# Fitting a nanobody to a bacterial MIP18 family-like protein

The surface this nanobody covers is a largely hydrophobic patch of helices and loops with a polar rim. It belongs to a bacterial MIP18 family-like domain-containing protein.

Target sequence: MSLEEAILERLKTVIDPETNADVVRMRLVDNLSVDACGKVRYTFRPSSFVCPIAVMLALNIKRAVAEVPGVTGQEIAVEDYLMAKELEKLINEEI

Starting nanobody: DVQLVESGGGLVQAGGSLRLSCAASGFISEDDIMYWGRQAPGKGREWVSFILIKGNFIAYASSVKGRFTISRDNAKNTLYLQMNNLKPEDTALYYCAKLSSVNHQIYYSWGQGTQVTVSS

Structures and binding changes alike are computed, not measured, and reflect how a structure prediction model rates each mutant's interface. Numbering is sequential along each chain and follows no antibody scheme.

Initially, the nanobody's CDR1 and CDR2 loops and framework Trp47 gather around target Pro52, Val55 and Met56, while CDR3 reaches target Val14, Pro17 and Glu67. Each mutant is made from, and compared with, the current lead, the best design so far. All replacements are in the nanobody, and target residues are identified as such.

## 1. Positions 32 and 106

Glutamate goes in place of Asp32, which grazes target Met56, and asparagine in place of CDR3's Ile106, which rests against target Pro17, Met56 and Leu57. The mutant ranks worse. Asn106 keeps target Pro17 and hydrogen-bonds to target Asn60, but leaves the methionine and leucine. A polar amide probably suits this greasy spot poorly.

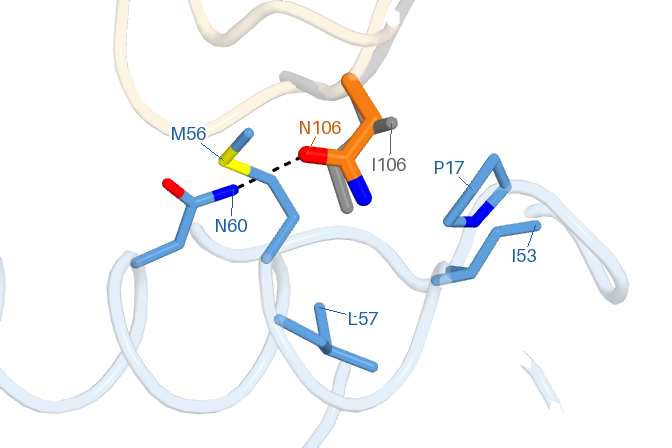
Asparagine (orange) in place of Ile106 (gray), with target Pro17, Met56, Leu57 and Asn60 in blue. Only one of the repeated predictions is pictured each time, with dashes for its possible hydrogen bonds; a bond that most other predictions lack is treated as absent in the text.

## 2. Positions 33 and 108

Valine stands in place of both Ile33, which touches target Val55 and Met56, and Tyr108, which meets target Pro17 and Ile53 and hydrogen-bonds to target Glu18. The pair is predicted to be harmless but is not kept. Val33 retains its partners while Val108 has no stable ones, suggesting that the tyrosine's contacts are dispensable.

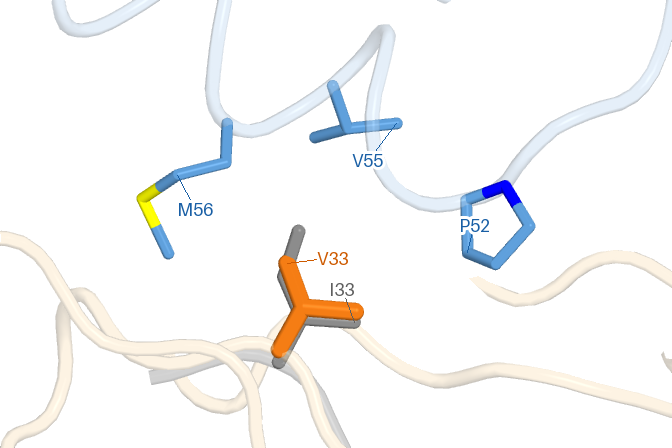
Valine in place of Ile33, beside target Pro52, Val55 and Met56.

## 3. Positions 31 and 108

This mutant has glutamine in place of that same Tyr108, and tyrosine in place of CDR1's Asp31, which skims target Met56 and Arg63. It ranks better and becomes the current lead. Tyr31 only skims the same residues, and Gln108 just brushes target Ile53, so the contacts do not explain the gain.

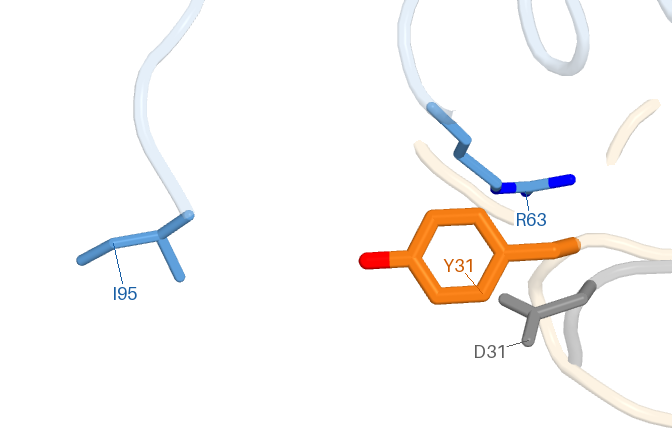
Tyrosine in place of Asp31, with target Arg63 and Ile95.

## 4. Positions 33, 57 and 106

Tryptophan goes in place of Ile33 and valine in place of Ile106, both neighbors of target Met56. Lysine goes in place of Phe57, which covers target Val55, Met83, Glu86 and Leu87. The predicted effect is strongly negative. The nanobody cannot be placed reliably, so new contacts are unknown. Added bulk and charge may disrupt the hydrophobic fit.

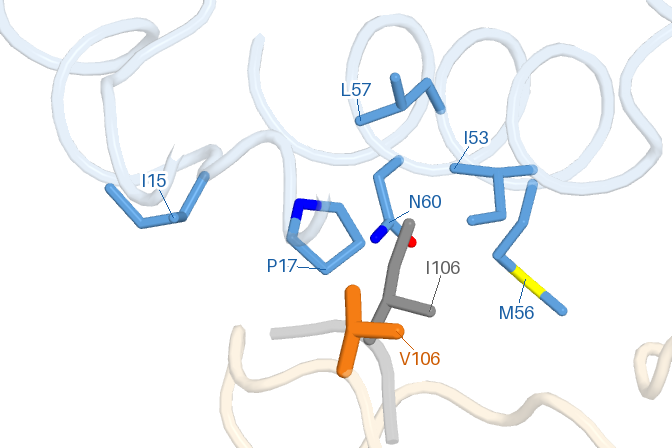
Valine in place of Ile106, overlaid on the earlier pose near target Pro17, Met56 and Leu57.

## 5. Positions 104 and 105

CDR3 receives tyrosine in place of His104 and lysine in place of Gln105. The histidine touches target Val14, Arg63 and Ala64 and hydrogen-bonds to target Glu67; the glutamine touches target Ile15 and bonds to target Thr13's backbone. The ranking hardly moves, and the current lead stays. Tyr104 adds contact with target Asn60 and a backbone bond with target Ile15, while Lys105 loses the threonine bond. These changes may cancel.

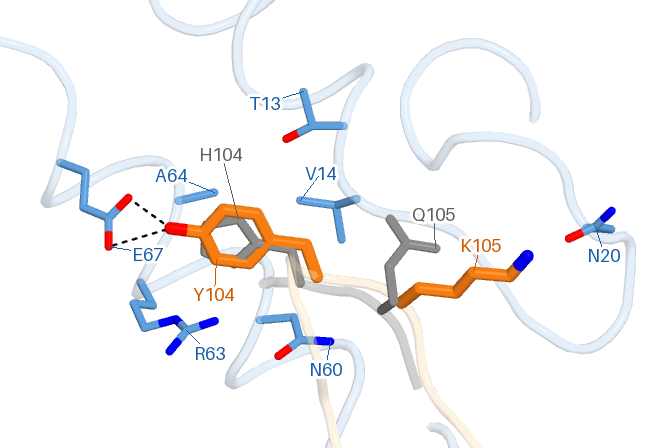
Tyrosine and lysine in place of His104 and Gln105, near target Thr13, Asn60 and Glu67.

## 6. Positions 99 and 104

Methionine comes in place of Leu99, which lies against target Pro52 and Ile53, and glutamine in place of His104. The predicted effect is neutral, and neither is kept. Met99 also reaches target Met56. Gln104 trades target Arg63 and Glu67 for target Asn60, perhaps an even exchange.

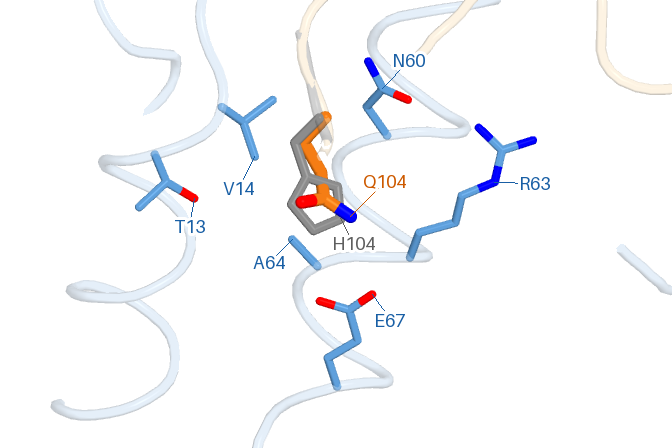
Glutamine in place of His104, among target Val14, Asn60, Ala64 and Glu67.

## 7. Positions 32 and 52

Proline appears in place of both Asp32, at the edge of target Met56, and CDR2's Leu52, which contacts target Leu59 and Leu90. This is a far poorer predicted binder. Pro32 settles against the methionine, but Pro52 has no lasting contact. Losing the leucine's packing, or constraining the backbones, could be responsible.

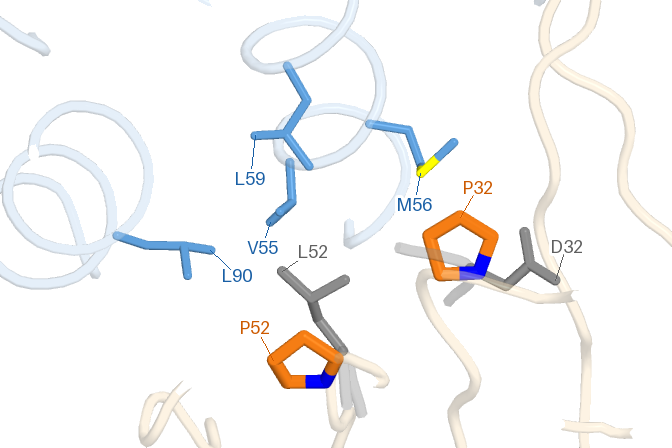
Prolines in place of Leu52 and Asp32, with target Met56, Leu59 and Leu90.

## 8. Positions 54 and 104

Proline in place of Lys54, which grazes target Leu90, accompanies tyrosine in place of His104, the partner of target Glu67. The mutant ranks about level and is set aside. Tyr104 again broadens its contacts, but Pro54 makes none and Leu52 leaves target Leu59, possibly offsetting any benefit.

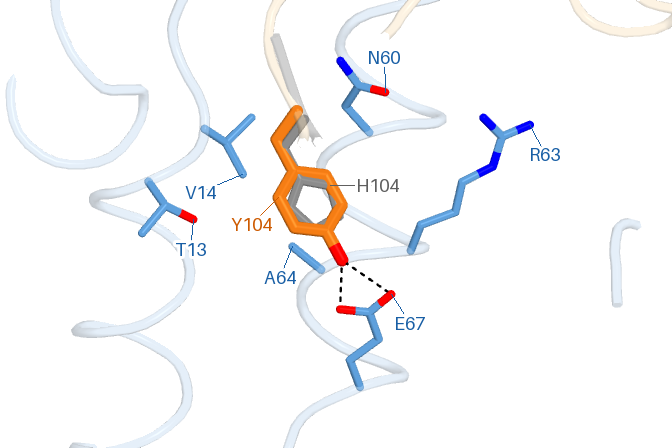
Tyrosine in place of His104, beside target Val14, Asn60, Arg63 and Glu67.

## 9. Positions 55 and 57

CDR2 takes serine in place of Gly55, which has no stable partner, and leucine in place of Phe57, which spans target Val55, Met83, Glu86 and Leu87. Together they are predicted to boost binding, and both carry forward. Ser55 hydrogen-bonds to target Glu94, while the nanobody's Leu57 and Phe50 meet target Leu90. Either the new bond or the repacking may help.

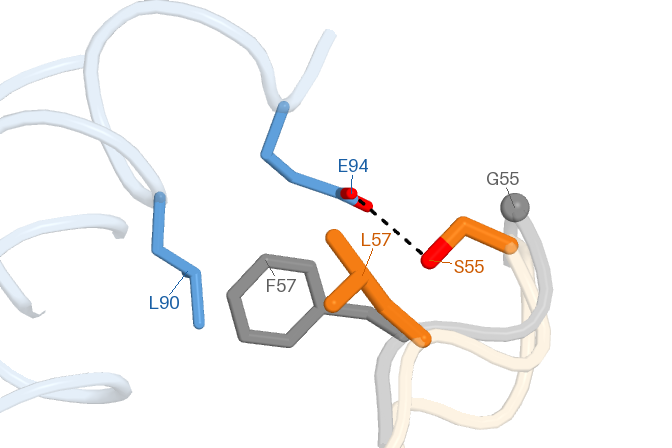
Leucine and serine in place of Phe57 and Gly55, near target Leu90 and Glu94, with the old binder overlaid on the new pose.

## 10. Positions 52 and 55

Lysine goes in place of Leu52, now resting against target Glu94, and leucine in place of Ser55, which bonds to that glutamate. The mutant ranks far worse. No reliable binding arrangement emerges. Leucine cannot make serine's side-chain hydrogen bond, and lysine may be costly to bury, even near an acid.

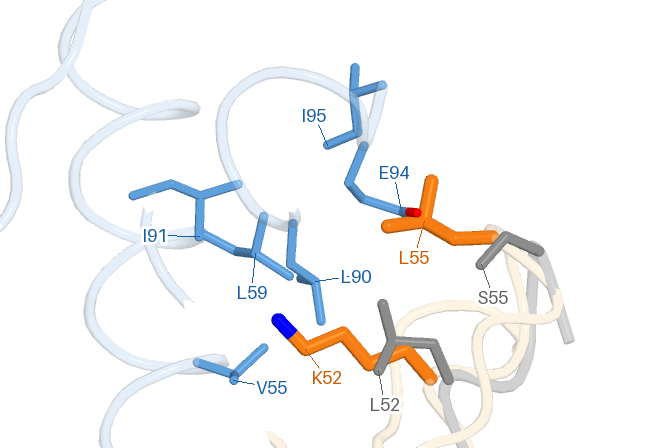
Lysine and leucine in place of Leu52 and Ser55, overlaid on the earlier pose near target Leu90 and Glu94.

## 11. Positions 34, 56 and 104

Leucine in place of Met34 and glycine in place of Asn56 alter residues without stable target contacts. Tyrosine goes in place of His104, now bonded to target Thr13, Ile15 and Glu67. The result is a better predicted binder and becomes the current lead. Tyr104 lies across target Val14, Asn60, Arg63, Ala64 and Glu67, keeping the isoleucine and glutamate bonds. Leu34 and Gly56 remain off the interface, but since earlier Tyr104 mutants are neutral, they or the remodeled CDR2 may contribute.

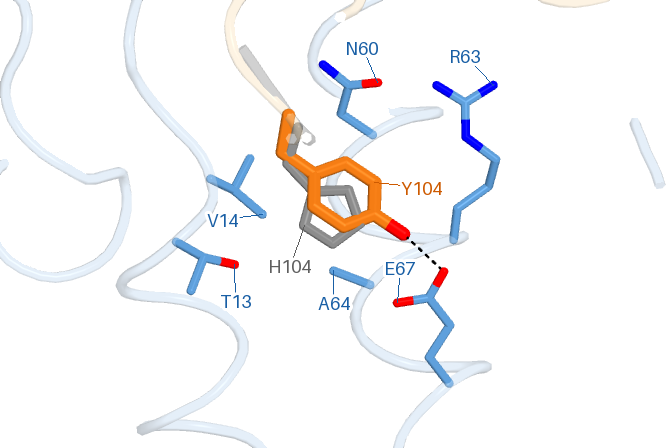
Tyrosine in place of His104, with target Val14, Arg63, Ala64 and Glu67.

## 12. Positions 53 and 103

Proline stands in place of both Ile53, which has no steady partner, and Asn103, which brushes target Thr13. The pair is predicted to be helpful and joins the current lead. The prolines scarcely touch the target, but Lys54 gains packing and a backbone hydrogen bond with target Glu94, and Leu52 regains target Leu90. Stiffer loops may position neighboring residues better.

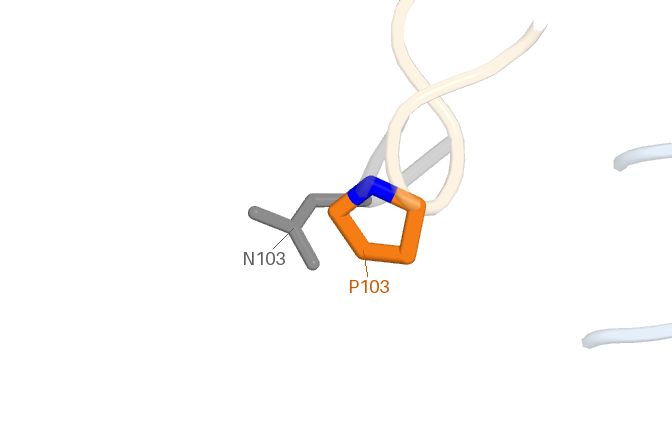
Proline in place of Asn103, with no target residue near enough to draw.

## 13. Positions 31, 55 and 104

Glutamate goes in place of Tyr31, now against target Arg63; glutamine in place of Ser55, bonded to target Glu94; and alanine in place of the broadly packed Tyr104. These replacements are predicted to diminish binding sharply. Glu31 and Gln55 lose those partners, and Ala104 retains only target Val14 and the backbone bond to target Ile15. Losses at both ends of the site probably add up.

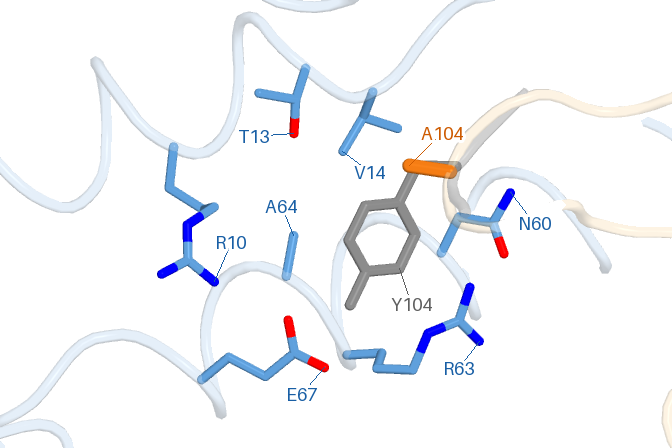
Alanine in place of Tyr104, with target Val14, Asn60, Arg63 and Glu67.

## 14. Positions 33 and 50

Phenylalanine comes in place of Ile33, which touches target Met56, and tryptophan in place of Phe50, which covers target Cys51, Pro52, Val55 and Leu90. The mutant ranks much worse. Phe33 adds target Pro52, but Trp50 loses the cysteine and leucine, and Leu52 and Lys54 release target Glu94. Larger rings may crowd the center and displace CDR2.

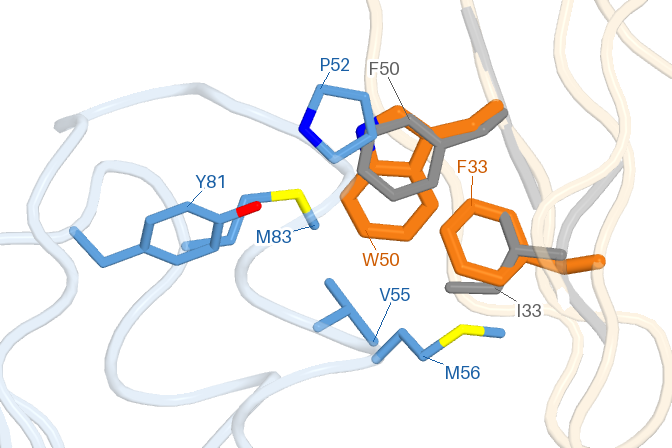
Tryptophan and phenylalanine in place of Phe50 and Ile33, near target Pro52, Val55 and Met56, with the old binder overlaid on the new pose.

## 15. Positions 99 and 101

CDR3 takes valine in place of Leu99, which contacts target Pro52, Ile53 and Met56, and glycine in place of Ser101, which hydrogen-bonds to target Asn60. The pair is predicted to be very harmful. Val99 misses the proline, while Gly101 bonds to the asparagine through backbone. Shorter reach and a looser loop are plausible causes.

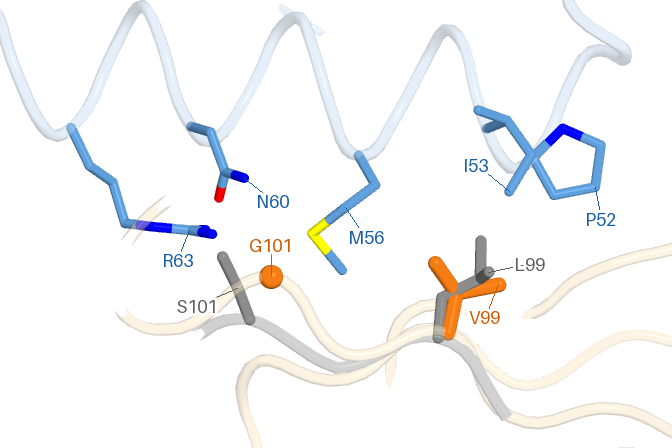
Valine and glycine in place of Leu99 and Ser101, near target Pro52, Met56 and Asn60.

## 16. Positions 52 and 104

Isoleucine goes in place of Leu52, which touches target Leu90 and Glu94, and glutamine in place of Tyr104, which lies along the helix bearing target Asn60 and Glu67. A far poorer predicted binder results. Ile52 loses target Glu94, and Gln104 leaves that helix, touching target Arg10, Thr13 and Val14. Glutamine is tolerated in mutant 6, where it replaces histidine, so the cost may lie in losing tyrosine or in the branching of Ile52.

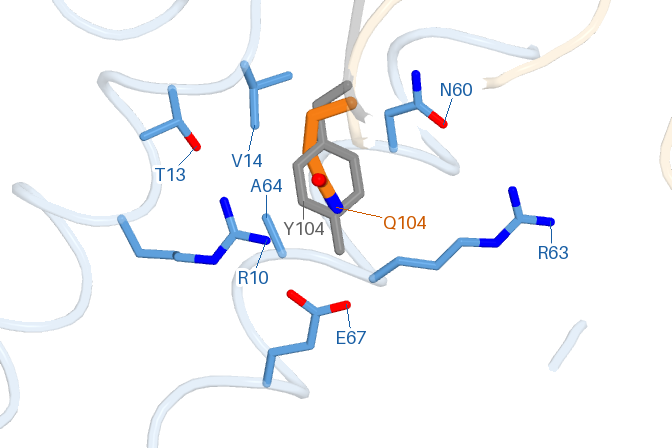
Glutamine in place of Tyr104, with target Arg10, Thr13, Val14 and Glu67.

## 17. Positions 57 and 108

Valine comes in place of the nanobody's Leu57, which meets target Leu90 and Glu93, and phenylalanine in place of Gln108, which grazes target Ile53. The predicted effect is large and negative. Val57 loses the glutamate, while Phe108 settles on target Pro17 and Ile53. Thinner CDR2 packing may matter, though these modest changes hardly explain so large a drop.

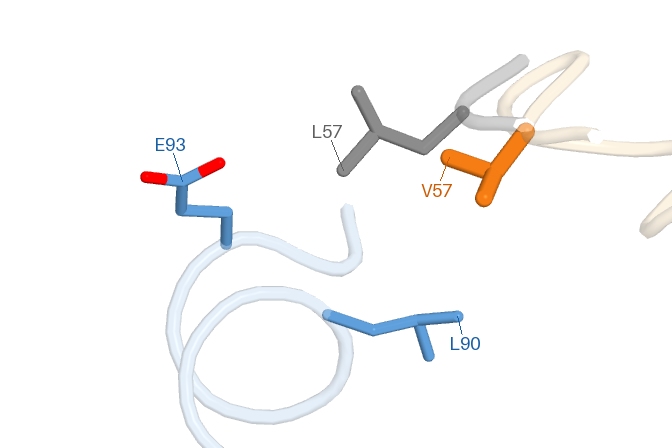
Valine in place of nanobody Leu57, beside target Leu90 and Glu93.

## What this target wants from a binder

Mutant 12 is the best design overall, ranking far better than the start, with a confidently modeled interface. It carries Tyr31, Leu34, Pro53, Ser55, Gly56, Leu57, Pro103, Tyr104 and Gln108.

Final nanobody: DVQLVESGGGLVQAGGSLRLSCAASGFISEYDILYWGRQAPGKGREWVSFILPKSGLIAYASSVKGRFTISRDNAKNTLYLQMNNLKPEDTALYYCAKLSSVPYQIYQSWGQGTQVTVSS

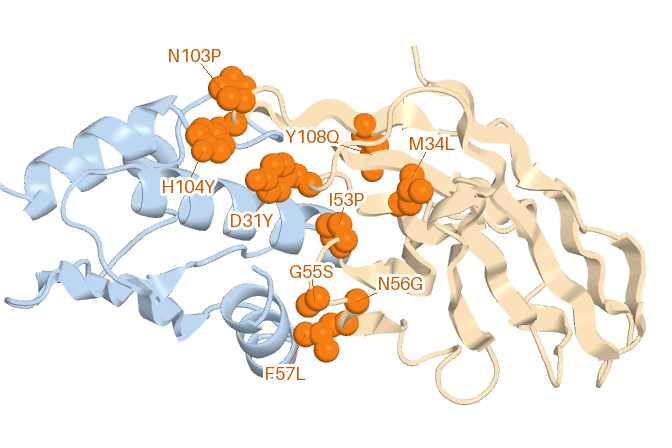
The whole final complex, with the target pale blue, the nanobody pale orange and side chains that differ from the start as orange spheres.

Because replacements come in groups, single-position preferences remain inferences. At the center, the predictions favor hydrophobic side chains: aromatic Tyr35, Trp47 and Phe50 around target Pro52, and aliphatic Ile33, Leu99 and Ile106 around target Met56.

On one flank they favor leucines at 52 and 57 against target Leu90, with small, polar Ser55 and neighboring Lys54 hydrogen-bonding to target Glu94. On the other they favor Ser101 bonding to target Asn60, and a polar ring at 104 that lies along the helix and bonds to target Glu67. Position 108 appears to need little contact.

The predictions favor prolines at 53 and 103, beside the contact residues, but disfavor the pair at 32 and 52. They also argue against enlarging 33 and 50 together, shortening the leucines at 57 and 99, and putting polar or charged groups at 52 or 106.